Scientist: The target is a helix-turn-helix protein from Collimonas: MNYSELIERALGGESVNKKAKEWGIPQPTLDRYVKGKTLPDFEAALTMANAAGIGIEQAVKMLAKEERLRKQNAKKIAAAEKIKTNFNALASYVRARFSYS

The starting antibody Fv, numbered sequentially along each chain, is: VH: EVQLQESGPSLVKPSQTLSLTCSVTGDSVDNLGASWIRKFPGNKLEYMGYIARSEVTYYHPSLKSRISITRDTSKNQHYLQLSSVTTEDTATYYCANFAQNYWGEGTLVTVSA VL: DIVLTQSPATLSVTPGDSVSLSCRASQSVNKFLHWYQQKSHESPRLLIKYASELQSGIPSRFSGSGSGTDFTLSINSVETEDFGMYFCQQDYDTPYTFGGGTKLEIK

Folding the sequences together gives this model.
Amino acid sequence: MNYSELIERALGGESVNKKAKEWGIPQPTLDRYVKGKTLPDFEAALTMANAAGIGIEQAVKMLAKEERLRKQNAKKIAAAEKIKTNFNALASYVRARFSYS
Amino acid sequence: EVQLQESGPSLVKPSQTLSLTCSVTGDSVDNLGASWIRKFPGNKLEYMGYIARSEVTYYHPSLKSRISITRDTSKNQHYLQLSSVTTEDTATYYCANFAQNYWGEGTLVTVSA
Amino acid sequence: DIVLTQSPATLSVTPGDSVSLSCRASQSVNKFLHWYQQKSHESPRLLIKYASELQSGIPSRFSGSGSGTDFTLSINSVETEDFGMYFCQQDYDTPYTFGGGTKLEIK
């Protein structure tokens, strides 16, 4: 089970608006969880785990896995941007070296 | 009330790509996600895959090389594409929301030369 | 893959009888077992979610029980509209799988 499955099962086919009201979570906050922008806090995670019919140990493992995947993806993006920046710097240096007066 | 309706060809030739559309009324595809299920002759049901409202997808391992599930929020539709079909892909195809509490009527697709 | 075995394959009853349909999983699916009804030429209809949660609009004569590997769908006083196929489904682990079905038919 992955994070998206946890969210979908917790919502049970209902709208974010309806579930936000039912769970006492601000709708913008729940929307961010659903869209993968932020991870649930502990209270929200307990609520969603119960609604999805899973134990808290399983929910914590899934959230920890999702957190690691997001950190790993962020590292890949940062590394790719560093490589791009270094290539652009090299290209500028070469251009300047051979475009002298 | 939420309604789902499958559309697409009823006859597809082997090696072609099967393309089905699931049209949704009564709610947004952003709120429902989609599951695709097919029923073979002999009443065997197979869960083919899903697209979550986050757009994360899952595909059955036996179909992973041939299947694509997508959506278009502006048209409020989900799509199934299954490439390189054989006669073994003959089935009734259903779209459902992720939670599987709303189902389309199903569409029979026959793969035959 | 988690195999769901439904029994009996066919159950012949008279309206008014009470029946139980069995679904057994090859490994634990916790409570992630769901029951569907499918009548001839119709789409599946979700009856019971998470082993025992009766869905909105489903008559109270339907109930579900079990956890882990052994699950039961019960129909108290079968009505003529209840005849058809019944499937269990697990979504505990991928690939999600369905049982082979039980046909409920008139005696």
């Amino acid at each position: 089970m992955n994070y998206s499955e946890l969210i979908e099962r917790a919502l049970g086919g209902e709208s974010v608006n309806k579930k936000a009201k039912e769970w006492g979570i601000p709708q913008p906050t729940l929307d961010r969880y659903v869209k993968g922008k932020t991870l649930p806090d502990f209270e929200a995670a307990l609520t969603m785990a119960n609604a999805a019919g899973i134990g808290i140990e399983q929910a914590v493992k899934m959230l920890a896995k999702e957190e690691r995947l997001r950190k790993q993806n962020a590292k890949k993006i940062a590394a790719a941007e560093k490589i791009k920046t270094n290539f652009n710097a090299l290209a500028s240096y070469v251009r300047a070296r051979f475009s002298y007066s | 009330e939420v309604q789902l309706q499958e559309s697409g060809p009823s006859l597809v030739k082997p090696s072609q790509t099967l393309s089905l559309t699931c049209s949704v009324t009564g709610d947004s595809v952003d709120n429902l996600g989609a599951s695709w299920i097919r029923k073979f002759p002999g009443n065997k049901l197979e869960y083919m895959g899903y697209i979550a409202r986050s757009e994360v997808t899952y595909y059955h391992p036996s179909l992973k090389s041939r299947i694509s599930i997508t959506r278009d929020t502006s048209k409020n539709q989900h799509y199934l594409q299954l490439s390189s079909v054989t006669t073994e892909d003959t089935a009734t195809y259903y779209c459902a929301n992720f939670a599987q509490n709303y189902w389309g009527e199903g569409t029979l697709v026959t793969v035959s030369a | 893959d988690i195999v769901l075995t439904q029994s009996p394959a066919t159950l012949s009853v008279t309206p008014g009888d009470s029946v139980s349909l069995s679904c057994r999983a090859s490994q634990s699916v916790n409570k992630f077992l769901h029951w569907y009804q499918q009548k001839s030429h119709e789409s599946p209809r979700l009856l019971i979610k998470y082993a025992s949660e009766l869905q909105s609009g489903i008559p109270s004569r339907f109930s579900g029980s079990g956890s882990g590997t052994d699950f039961t769908l019960s129909i108290n006083s079968v009505e003529t509209e209840d005849f058809g196929m019944y499937f269990c489904q697990q979504d505990y682990d991928t690939p999600y799988t369905f049982g082979g079905g039980t046909k409920l038919e008139i005696k």

Colleague: All structures and binding outcomes here are computed predictions, not assay results.

Scientist: The first trial changes heavy-chain Tyr50 to Ala, in CDR-H2. Does it outperform the starting baseline?

Colleague: No, it is predicted to underperform badly. Tyr50 hydrogen-bonds to target Asn2 and Glu5 and rests against Glu5. The variant has no reliable placement on the target, probably because a methyl group supplies neither the reach nor the hydroxyl.

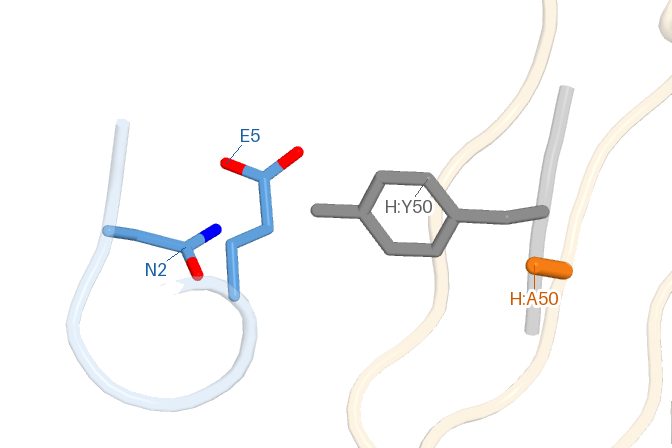
Heavy-chain Tyr50 to Ala near target Asn2 and Glu5, with the old side chain gray, the new one orange and target residues blue. In every panel, a dashed line is a polar contact in that particular model; the discussion ignores those that don't recur across predictions.

Scientist: Is binding diminished with heavy-chain Tyr50 to Asn plus Arg53 to Ile, both in CDR-H2?

Colleague: Yes, greatly, in the prediction. Arg53 forms a salt bridge with target Glu8, makes backbone hydrogen bonds with Glu8 and Glu14, and lies against Leu11 and Val34. Isoleucine cannot pair with an acid, but Tyr50 goes too, so the uncertain docking cannot be pinned on position 53.

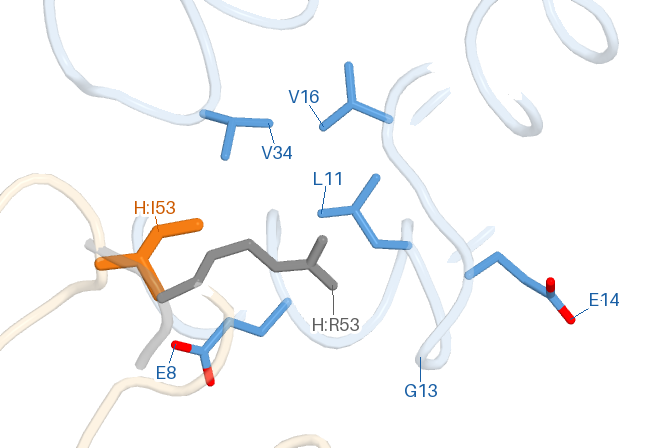
Heavy-chain Arg53 to Ile with target Glu8, Leu11, Gly13, Glu14, Val16 and Val34.

Scientist: Does heavy-chain Tyr50 to Asn alone strengthen or weaken binding?

Colleague: It is predicted to weaken it sharply, again without a dependable pose. Asparagine can hydrogen-bond, but it is likely too short to reach target Asn2 and Glu5 as tyrosine does.

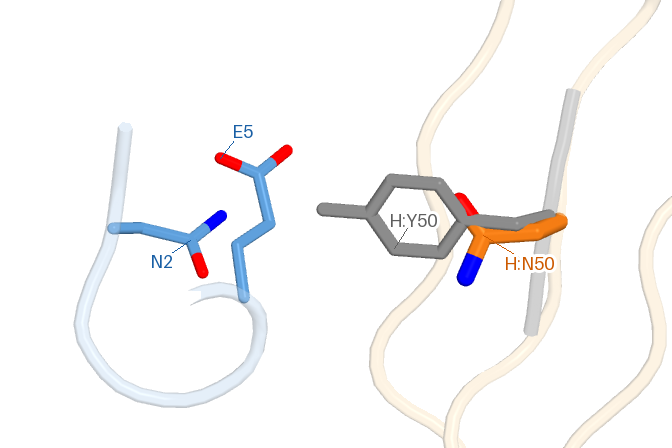
Heavy-chain Tyr50 to Asn, laid onto the earlier pose, near target Asn2 and Glu5.

Scientist: Would it bind better or worse after heavy-chain Phe98 to Tyr in CDR-H3 and light-chain Phe32 to Gly in CDR-L1?

Colleague: Worse, the model suggests. Phe98 lies against target Glu5 and Glu8, and Phe32 against Met1 and Ile54. The variant's position is unresolved. The added hydroxyl may crowd one site, or losing the ring may empty the other.

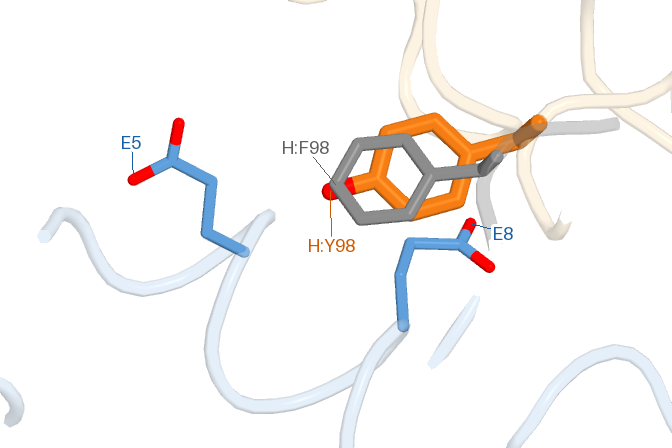
Heavy-chain Phe98 to Tyr beside target Glu5 and Glu8.

Scientist: Should I expect a boost from heavy-chain Asn31 to Tyr in CDR-H1 with light-chain Ser52 to Thr in CDR-L2?

Colleague: Yes, a boost is predicted, and this becomes the baseline. Asn31 has no lasting target contact, whereas the larger tyrosine reaches Val16. Light-chain position 52 makes no steady contact either way. Heavy-chain Ala99 also settles against target Gly12, and light-chain Lys31 against Gly53. The ring is a plausible contributor, though neither substitution is tested alone.

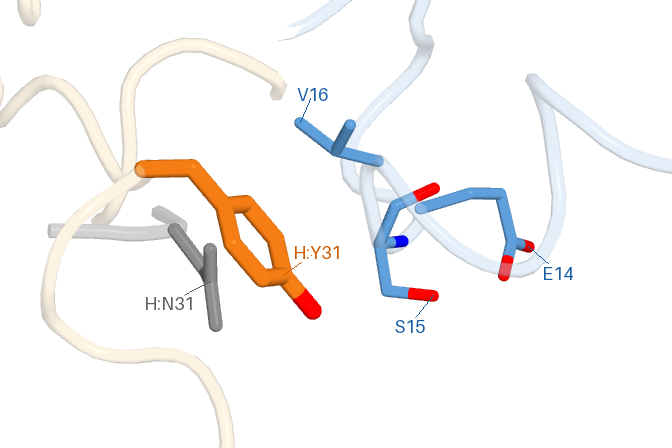
Heavy-chain Asn31 to Tyr near target Glu14, Ser15 and Val16.

Scientist: Following heavy-chain Tyr102 to Arg in CDR-H3 and light-chain Phe32 to Leu, how does it compare with the baseline?

Colleague: Its predicted binding is far worse. Tyr102 only grazes target Gly13, while Phe32 now sits against Gly53 and Ile54. No trustworthy arrangement emerges for the variant. Leucine keeps the hydrophobicity but not the flat ring, and arginine adds a charge, so either could be responsible.

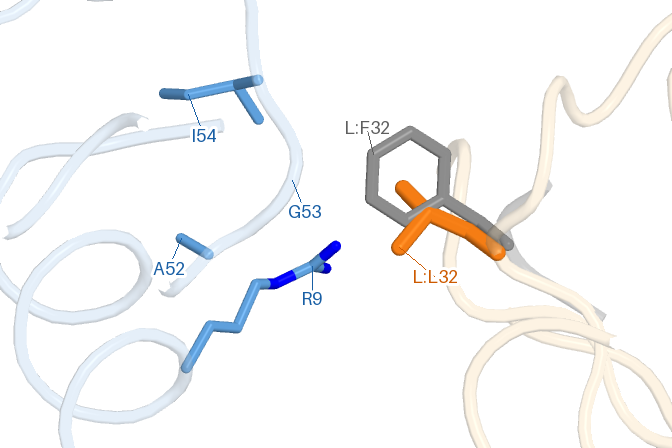
Light-chain Phe32 to Leu, laid onto the earlier pose, near target Arg9, Ala52, Gly53 and Ile54.

Scientist: Does heavy-chain Tyr50 to Asn, made on the current baseline, outperform it?

Colleague: No, it falls far short in the prediction and cannot be placed reliably. The gains elsewhere apparently do not make up for tyrosine's hydrogen bonds to target Asn2 and Glu5.

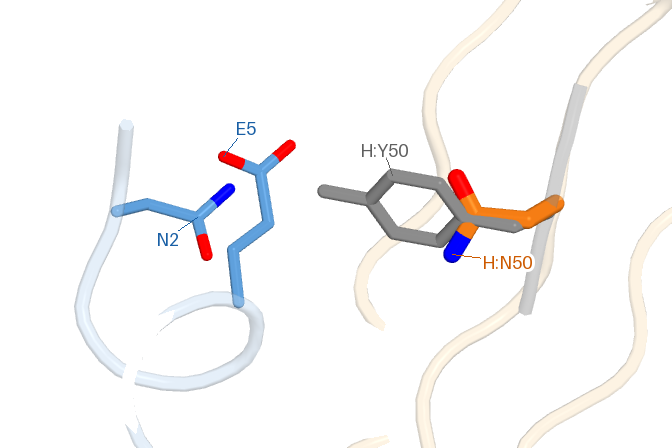
Heavy-chain Tyr50 to Asn, overlaid on the earlier pose, with target Asn2 and Glu5.

Scientist: Is binding diminished by heavy-chain Gly33 to Ala, in CDR-H1?

Colleague: No, predicted binding is enhanced, and Ala33 joins the baseline. Glycine scarcely meets target Glu8, while alanine fits against it. The methyl probably fills a small gap beside that helix and may also steady the binder's loop.

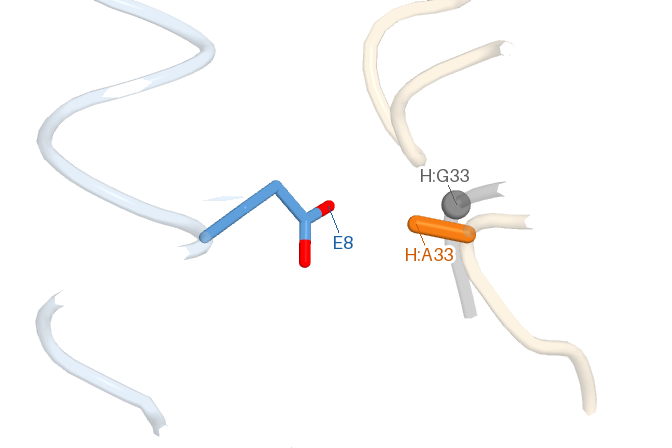
Heavy-chain Gly33 to Ala beside target Glu8.

Scientist: Do heavy-chain Ala52 to Gly and Val56 to Asp, both in CDR-H2, strengthen or weaken binding?

Colleague: They are predicted to weaken it severely. Ala52 brushes target Ser4 and Glu8, and Val56 rests on Ser4. The variant finds no convincing pose. Glycine removes a methyl and aspartate brings negative charge toward an already acidic helix, so both are suspects.

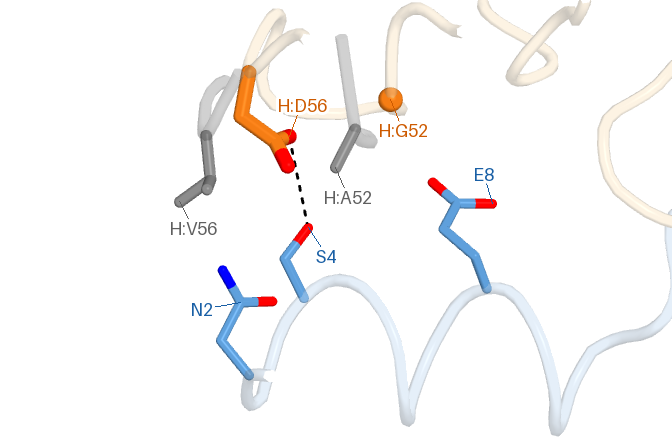
Heavy-chain Val56 to Asp and Ala52 to Gly near target Asn2, Ser4 and Glu8.

Scientist: Would it bind better or worse after heavy-chain Ser28 to Tyr, in CDR-H1?

Colleague: Neither; predicted binding is similar, so the baseline stays. Tyrosine turns a glancing contact with target Ser15 into a fuller one, but covering a small polar residue, probably at the interface's edge, seems to earn little.

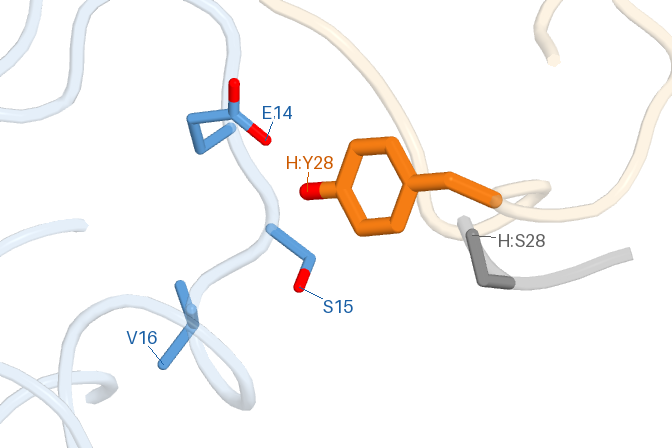
Heavy-chain Ser28 to Tyr near target Glu14, Ser15 and Val16.

Scientist: Should I expect heavy-chain Tyr50 to Arg to boost binding?

Colleague: No, expect a steep decline. Arginine does form a salt bridge with target Glu5, but the hydrogen bond to Asn2 and the ring's packing disappear. Light-chain Tyr96 also loses its hydrogen bond to target Arg9. Taken with alanine and asparagine, this suggests the site needs tyrosine's shape and hydroxyl together, and charge is no substitute.

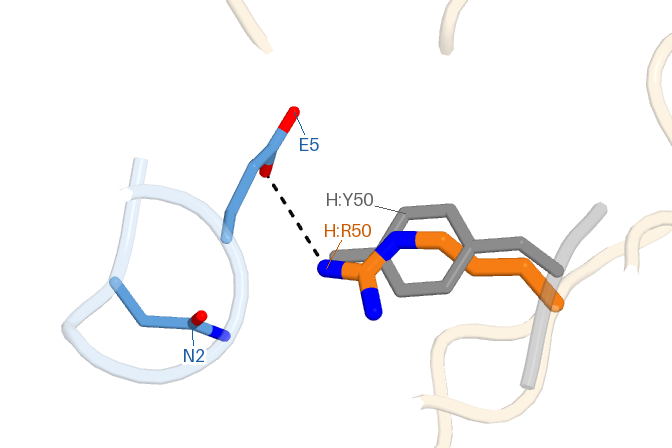
Heavy-chain Tyr50 to Arg near target Asn2 and Glu5.

Scientist: Following heavy-chain Ala52 to Leu, how does it compare with the baseline?

Colleague: It is predicted to bind better and is carried forward. Alanine only skims target Ser4 and Glu8, whereas leucine nestles against Ser4, Glu5 and Glu8. Glutamates have nonpolar stretches behind their charged tips, and leucine probably fills the space along them.

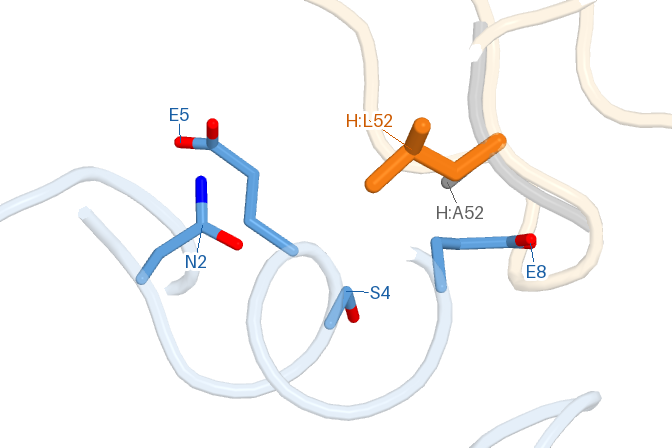
Heavy-chain Ala52 to Leu with target Asn2, Ser4, Glu5 and Glu8.

Scientist: Does heavy-chain Ala34 to Leu in CDR-H1, with Ala99 to Ser in CDR-H3, outperform the baseline?

Colleague: No, they perform alike in the prediction, and neither substitution is kept. Position 34 has no persistent target contact before or after. Ala99 lightly meets target Gly12 and Gly13, while serine presses against Gly12 and hydrogen-bonds to the Gly13 backbone. That bond may merely replace one with water.

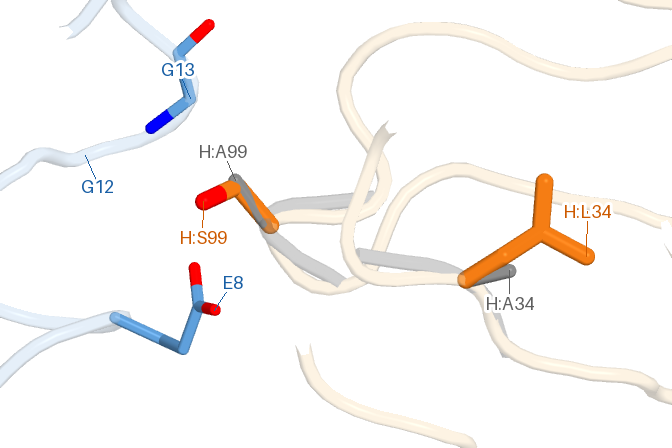
Heavy-chain Ala99 to Ser and Ala34 to Leu, with target Glu8, Gly12 and Gly13.

Scientist: Is binding diminished when heavy-chain Ala34 to Leu comes with Glu55 to Gly, in CDR-H2?

Colleague: No, it is predicted to be enhanced, and both enter the baseline. Neither position holds a steady target contact, before or after. Heavy-chain Asp30 gains a salt bridge with target Lys35, though it also nears the like-charged Asp31, and heavy-chain Ser54 loses its contact with Lys35. The effect looks indirect, perhaps through loop shape or the removed charge, and neither substitution can be credited alone.

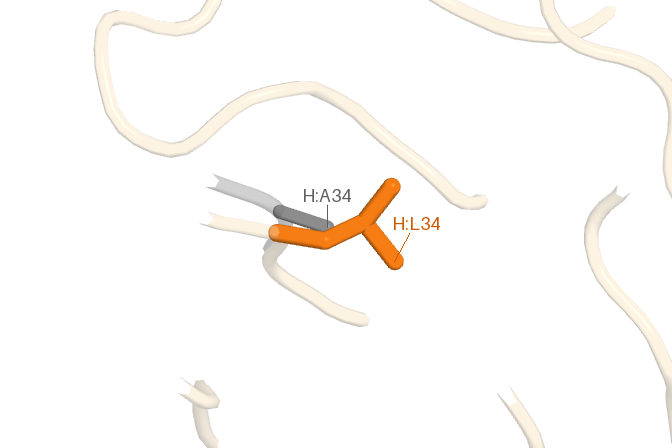
Heavy-chain Ala34 to Leu, with no target residue close enough to be drawn.

Scientist: Does heavy-chain Tyr102 to Ile strengthen or weaken binding?

Colleague: It is predicted to weaken it greatly. Tyrosine's faint contact with target Gly13 vanishes and the pose shifts. Heavy-chain Asp30 and Tyr31 both lose target Lys35, while heavy-chain Arg53 gains contacts with Leu11 and the Glu14 backbone, and Gln100 bonds to the Gly12 backbone. Such a faint contact hardly explains the drop. Since the Arg102 variant also fares poorly, albeit with a second substitution, the ring may support CDR-H3's shape.

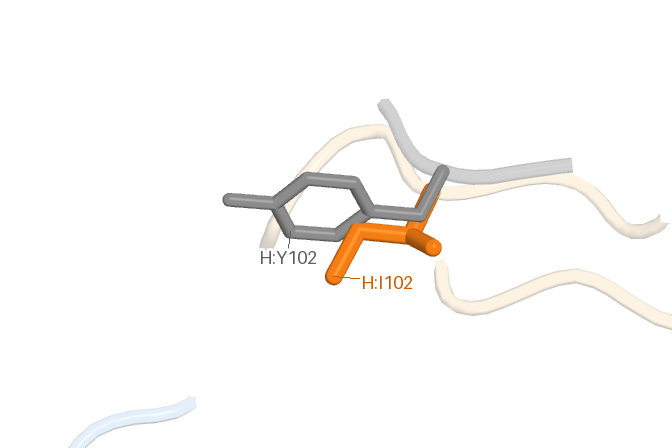
Heavy-chain Tyr102 to Ile, with the old binder laid onto the new pose and no target residue close enough to be drawn.

Scientist: Would it bind better or worse after heavy-chain Ser54 to Gly in CDR-H2 and light-chain Phe32 to His?

Colleague: Much worse, by prediction. Ser54's hydrogen bond to target Ser4 goes, and glycine just brushes Val34 and Lys35. His32 keeps phenylalanine's light contacts with target Arg9, Ala52, Gly53 and Ile54, and adds Met1. Heavy-chain Arg53 gains contacts with Glu8 and the Glu14 backbone, but heavy-chain Asp30 loses its salt bridge and Leu52 leaves Glu5. A loosened CDR-H2 could explain this, although the more polar histidine may contribute.

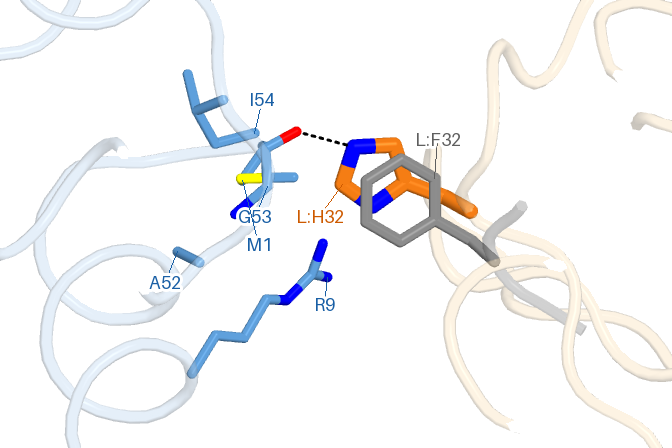
Light-chain Phe32 to His near target Met1, Arg9, Ala52, Gly53 and Ile54.

Scientist: Which design is best overall?

Colleague: The one carrying heavy-chain Tyr31, Ala33, Leu34, Leu52 and Gly55 with light-chain Thr52. It is predicted to bind far better than the start, with a confidently modelled interface: VH: EVQLQESGPSLVKPSQTLSLTCSVTGDSVDYLALSWIRKFPGNKLEYMGYILRSGVTYYHPSLKSRISITRDTSKNQHYLQLSSVTTEDTATYYCANFAQNYWGEGTLVTVSA VL: DIVLTQSPATLSVTPGDSVSLSCRASQSVNKFLHWYQQKSHESPRLLIKYATELQSGIPSRFSGSGSGTDFTLSINSVETEDFGMYFCQQDYDTPYTFGGGTKLEIK

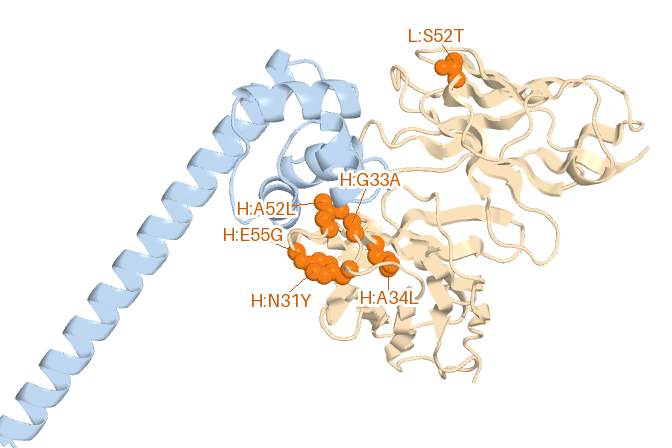
The whole final complex, with the target pale blue, the binder pale orange and side chains that differ from the start as orange spheres.

Scientist: What does this target want from a binder?

Colleague: The predictions favor a close fit around target Asn2 and the helix bearing Ser4, Glu5, Glu8 and Arg9. On the heavy chain, that means tyrosine at 50 to hydrogen-bond with Asn2 and Glu5, and nonpolar packing from Ala33 and Leu52, each of which helps by itself.

The best model also keeps two salt bridges there, heavy-chain Arg53 with Glu8 and light-chain Asp91 with Arg9, while light-chain Tyr96 hydrogen-bonds to Glu5 and Arg9. Heavy-chain Ser54 and Val56 meet Ser4, Phe98 lies along the helix, and Asp30 and Tyr31 engage target Lys35. These roles rest on modelled contacts rather than single substitutions.

The predictions argue against replacing heavy-chain Tyr50 or Tyr102. Less certainly, since the evidence comes from pairs, they discourage changing light-chain Phe32, putting glycine at heavy-chain 52 or 54, or placing an acid at heavy-chain 56. They favor filling gaps against the helix while preserving its existing hydrogen bonds.